# Nanobody designs against RecX

The target was the bacterial regulatory protein RecX: MCQVSSKTPVSAWWKAQELLARRAHGTQELINKLRLRDFPPDEIDAAIKRLFEKGILDDEAFAERLTEELFSRRGYGFHAVLLRLRQKGLDFDLCHRVVKNFFMEIDNDEMSAAILRLVARRRAHEKDKNRLFAWLKRRGFRGDEITRALHDYEIE

The starting binder was a nanobody, numbered sequentially along its chain: EVQLVESGGGLVQAGGSLRLSCAASGFTFSLAFLYWYRQAPGKEREWVAAIGFGGDTNYADSVKGRFTISRDNSKNTVYLQMNSLKPEDTAVYYCNVIGRIRGYGGAEYWGQGTQVTVSS

All structures and binding effects described here were inferred by computation, not observed in experiments.

## G103F

The binder's G103, in CDR3, only grazed target A24 and R65. The predicted effect of G103F on binding was favorable, and this design became the baseline.

The new ring lay against target A24, F62, R65 and L66, probably filling a largely nonpolar patch that glycine had left open. Position 103 also took over the backbone hydrogen bond to A24 from binder Y104, which gained a bond to target K88.

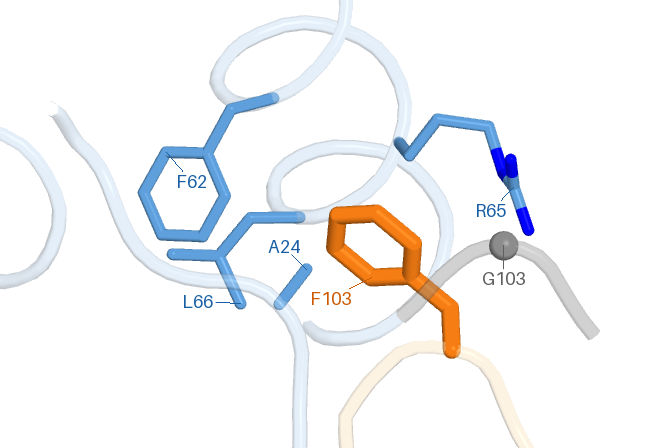
G103F beside target A24, F62, R65 and L66, with the old residue gray, the new one orange and the target blue. These views use one predicted model apiece and draw its polar contacts as dashes; only those that persist from model to model count as bonds in the text.

## I98R, R102N and F103S

In CDR3, I98 rested on target A21 and R22, R102 formed a salt bridge with target E69 while lying against R73, and F103 covered the patch around target F62. Taking on all three changes was predicted to cause a large loss of binding.

The binder could no longer be placed reliably. Removing the ring while putting a positive charge near target R22 may have been responsible, but the effects could not be separated.

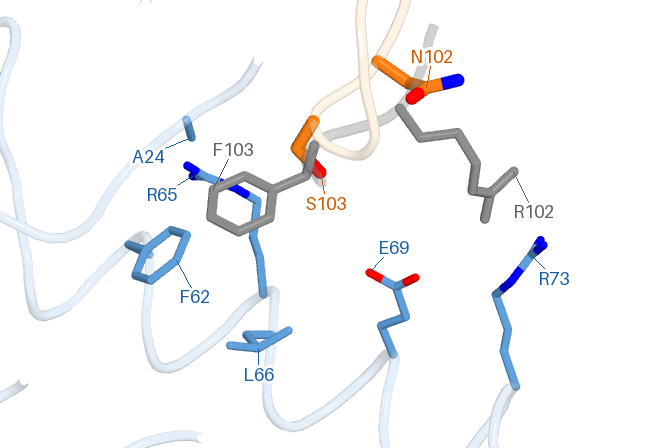
F103S and R102N with target A24, F62, R65, L66, E69 and R73.

## F33N, R100V and R102D

F33, in CDR1, contacted target W14, Q17 and E18. In CDR3, R100 hydrogen-bonded to the target backbone at L20 and A21 and lay along R22 to A24, while R102 paired with target E69. With these changes, the binder was expected to bind far less avidly.

No dependable complex emerged. Valine lacks arginine's reach and side-chain donors, and aspartate might repel E69, so there was more than one plausible cause.

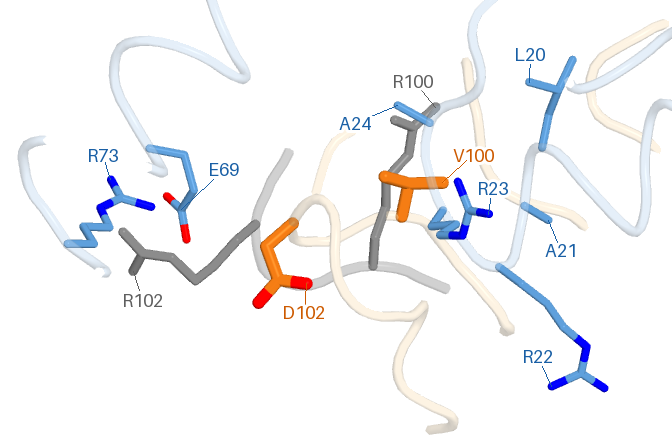
R100V and R102D with target L20 to A24, E69 and R73.

## L31F, T57M and N58L

L31, in CDR1, touched target I56. In CDR2, T57 brushed target W14, and N58 met both T8 and W14. Predicted binding fell far below the baseline.

The new side chains kept the same partners, but binder F53 lost contact with target L51, and binder R100 with target A24. The bulkier F31 may have nudged the loops, although the contacts did not clearly explain so large a drop.

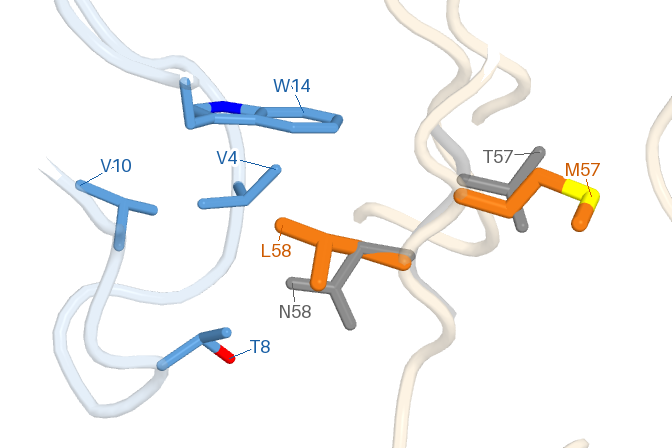
N58L and T57M with target V4, T8, V10 and W14.

## T57F, N58S and F103D

Binder T57 and N58 again sat by target W14, while F103 lay against target A24, F62, R65 and L66. The computed effect of these changes was essentially null, and the baseline stayed.

F57 remained peripheral, and S58 hydrogen-bonded to target T8. D103 kept the backbone bond to A24 and formed a salt bridge with R65, while binder Y104 lost its bond to target K88. The new polar contacts may have compensated for the missing ring.

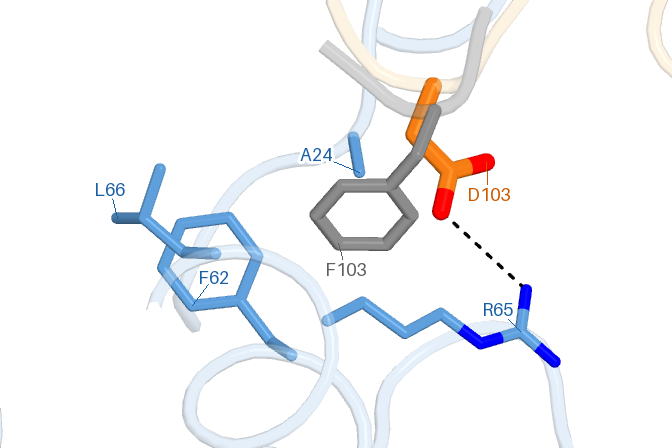
F103D with target A24, F62, R65 and L66.

## R100I and R102N

Binder R100 followed the target from L20 to A24, and R102 sat between target E69 and R73. Replacing both would, by prediction, bring a severe loss of binding.

The model found no trustworthy arrangement. As with valine earlier, a branched hydrocarbon at 100 could not supply side-chain hydrogen bonds, although position 102 had changed on both occasions too.

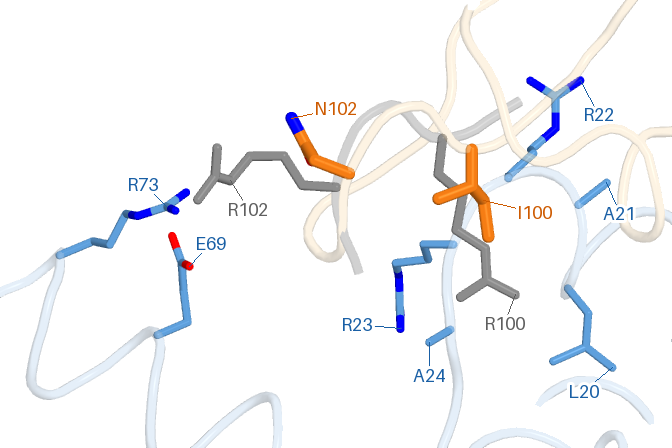
R100I and R102N with target L20 to A24, E69 and R73.

## R102S, Y104D and G106V

In CDR3, R102 paired with target E69, Y104 contacted target R23, F62, L66 and K88, and G106 skimmed target R22. With these changes, the modelled binder held the target much less avidly.

S102 hardly reached R73, and D104 exchanged the ring's contacts for a salt bridge with target R74. V106 leaned on R22, but binder I98 lost target A21. The new charge pair apparently could not make up for the lost nonpolar contact.

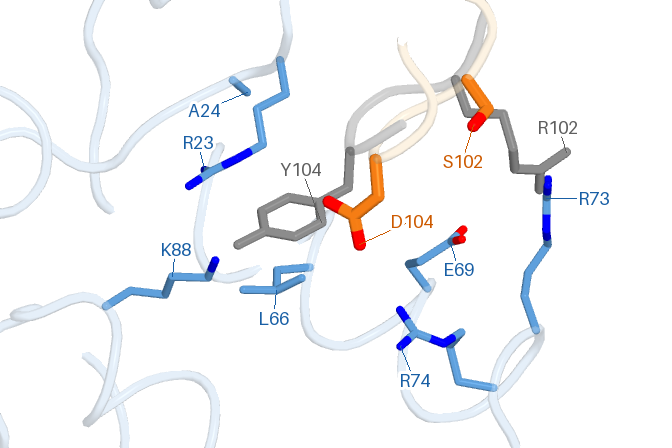
Y104D and R102S with target R23, A24, L66, E69, R73, R74 and K88.

## R102H

Binder R102 had a mixed environment, attracted by target E69 but close to the like charge of R73. With R102H alone, binding was expected to stay level with the baseline, which was retained.

Histidine made only glancing contact with either residue, so losing the salt bridge may have been offset by relieving repulsion. This suggested that the earlier losses owed more to the accompanying changes, though other residues at 102 need not behave like histidine.

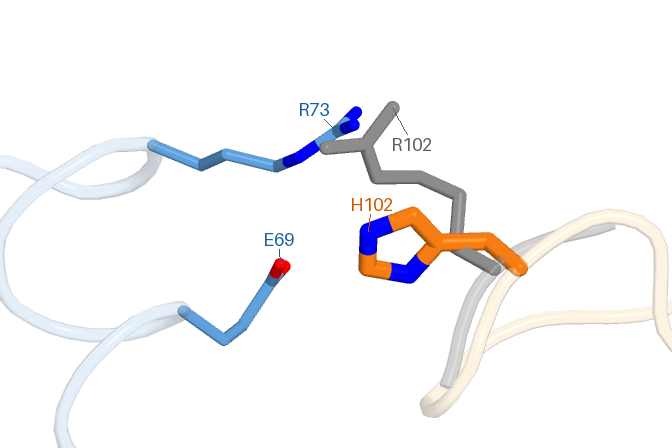
R102H with target E69 and R73.

## A32L, F33W and R102Y

In CDR1, A32 just reached target A21 and F33 lay on target W14, Q17 and E18, while R102 in CDR3 sat by target E69 and R73. The predicted effect was strongly unfavorable.

No reliable binding geometry was found. Enlarging neighboring CDR1 residues may have crowded the target helix, though a contribution from Y102 could not be excluded.

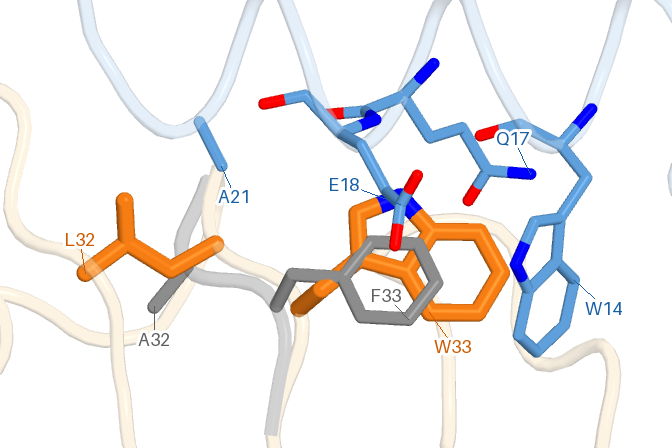
F33W and A32L, laid onto the earlier design's pose, with target W14, Q17, E18 and A21.

## F33N, G52A and G105S

Binder F33 covered target W14, Q17 and E18. G52, in CDR2, lightly touched W14 and Q17, and G105, in CDR3, grazed target R22. Adopting these changes was predicted to improve binding, and this design became the baseline.

N33 hydrogen-bonded to the Q17 backbone and touched target A21, A52 settled against W14 and Q17, and S105 stayed marginal. The new contacts apparently outweighed the loss of hydrogen bonds from binder Y35 to target E18 and binder F53 to Q17, along with F53's contact with target L51. F33N had also appeared in a much poorer design, so its companions evidently mattered.

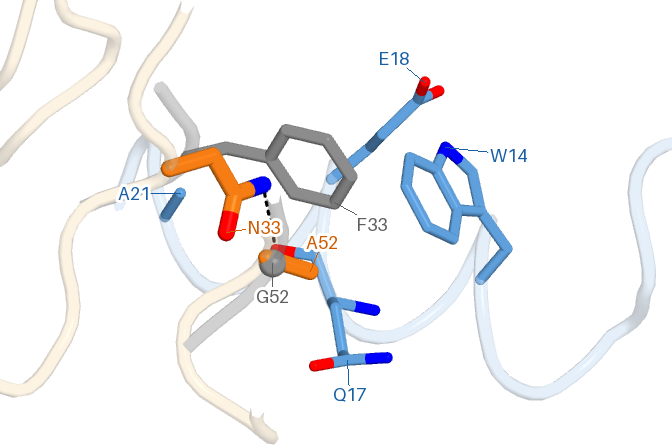
F33N and G52A with target W14, Q17, E18 and A21.

## T28I

T28, in CDR1, had no persistent contact with the target. With T28I, the binder was expected to bind much as before, and the change was not kept.

Isoleucine found no partner either, as one would expect outside the interface. Binder R100 lost its backbone bond to target A21 without evident cost.

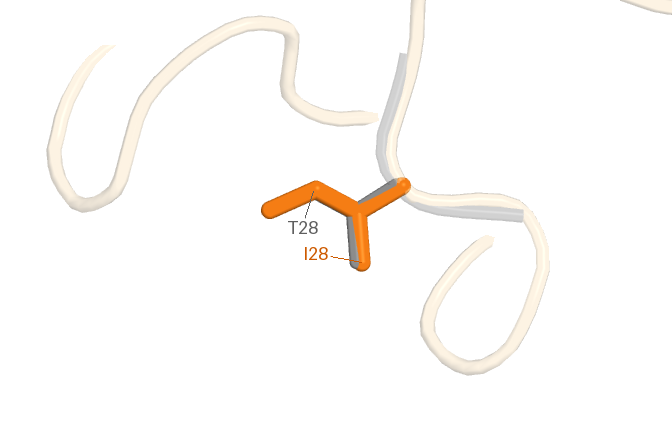
T28I, with no target residue close enough to be drawn.

## N33H and G99L

Binder N33 bonded to the backbone of target Q17 and touched A21, which G99 in CDR3 also brushed. For this variant, predicted binding dropped steeply from the baseline.

The complex could not be modelled with confidence. Both changes added bulk near A21, perhaps more than the space allowed, and leucine may also have disturbed a loop shape that needed glycine.

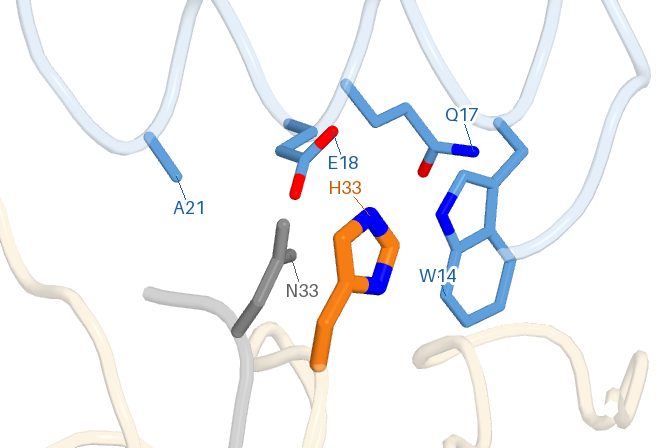
N33H with target W14, Q17, E18 and A21.

## A52L and Y104F

Binder A52 sat against target W14 and Q17. Y104 hydrogen-bonded to target R23 and K88 and contacted R23, F62 and L66. The computed effect on binding was favorable, making this the new baseline.

L52 kept the same partners, presumably covering them more fully. F104 gave up the hydrogen bonds and lay against target F62, R65, L66 and E69, while binder F103 lost contact with L66 and binder R102 with target R73. Better nonpolar burial probably helped, but neither change was tested alone.

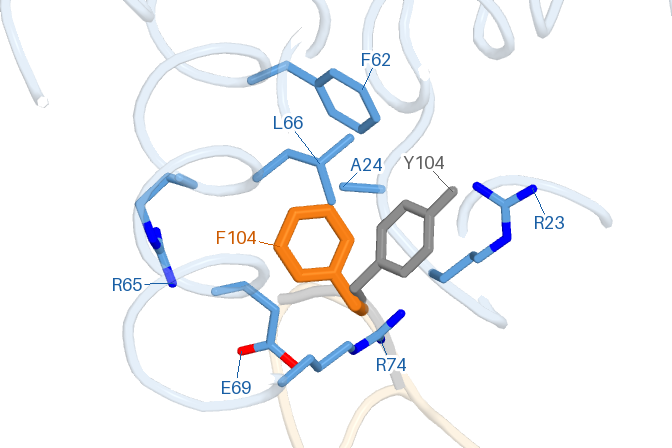
Y104F with target R23, A24, F62, R65, L66, E69 and R74.

## L31R, L52V and F104L

Binder L31 touched target I56, L52 met target W14 and Q17, and F104 spanned target F62, R65, L66 and E69. Making these changes was predicted to cost a great deal of binding.

R31 and V52 kept their partners, but L104 retained only L66 and E69. Binder D56 lost its hydrogen bond to Q17, and binder R100 its bond to the target's L20 backbone. New contacts from binder F53 to target A21 and binder F103 to L66 did not compensate. The missing ring and a charge beside nonpolar I56 were both plausible causes.

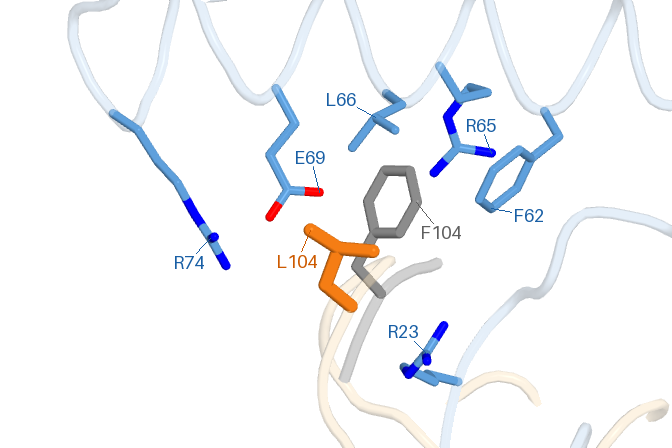
F104L with target R23, F62, R65, L66, E69 and R74.

## N58E

N58, in CDR2, rested against target W14. With N58E, the binder was expected to bind about as avidly as before, so the baseline stood.

Glutamate kept that contact and found no charged partner, which probably explained the lack of effect.

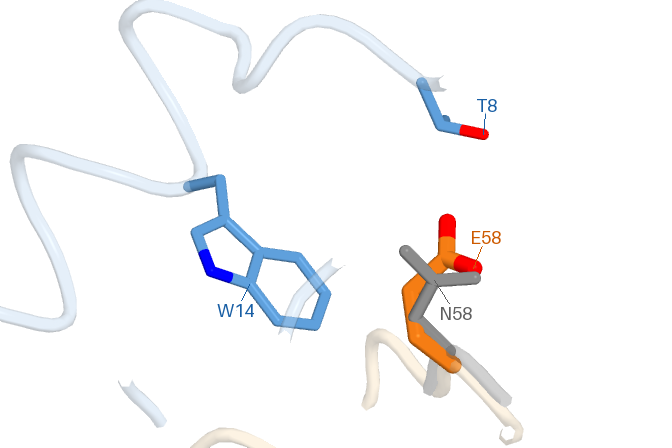
N58E with target T8 and W14.

## What the target wants from a binder

The best design came from the A52L and Y104F step and carried F33N, G52L, G103F, Y104F and G105S relative to the start. It was predicted to bind far better than the starting nanobody, with a confidently modelled interface.

Its sequence was: EVQLVESGGGLVQAGGSLRLSCAASGFTFSLANLYWYRQAPGKEREWVAAILFGGDTNYADSVKGRFTISRDNSKNTVYLQMNSLKPEDTAVYYCNVIGRIRFFSGAEYWGQGTQVTVSS

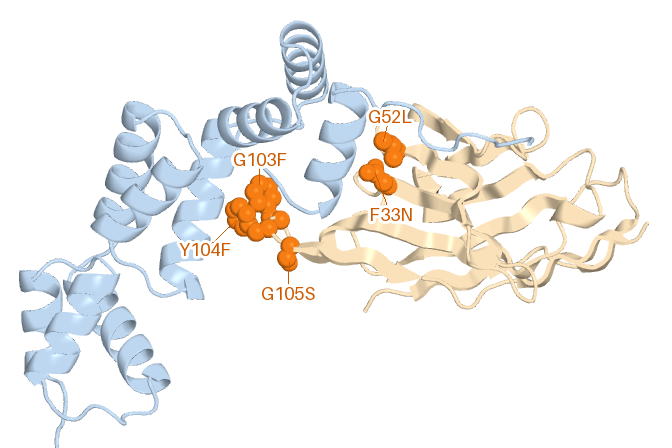
The final complex, with the target pale blue, the binder pale orange and the side chains that differ from the start as orange spheres.

Along the target helix from W13 to R22, the predictions favored nonpolar cover from binder A50, L52, F53 and I98, with hydrogen bonds from binder N33, G54 and D56 to target Q17. Binder L31 and F53 supplied hydrophobic partners for target I56.

In CDR3, they favored keeping R100 for its bonds to the target backbone, and phenylalanines at 103 and 104 over the patch around target F62, R65 and L66. Aspartate at 103 was tolerated in one combination, without a net gain. Binder positions 28, 58 and 102 each accepted a substitution with little predicted effect.

The predictions argued against crowding target A21 from binder positions 32, 33 and 99, replacing R100 with a branched hydrocarbon, swapping L31 for a bulkier or charged residue, and removing the ring at 104. Each of these warnings came from combined changes, so none was firmly tied to a single residue.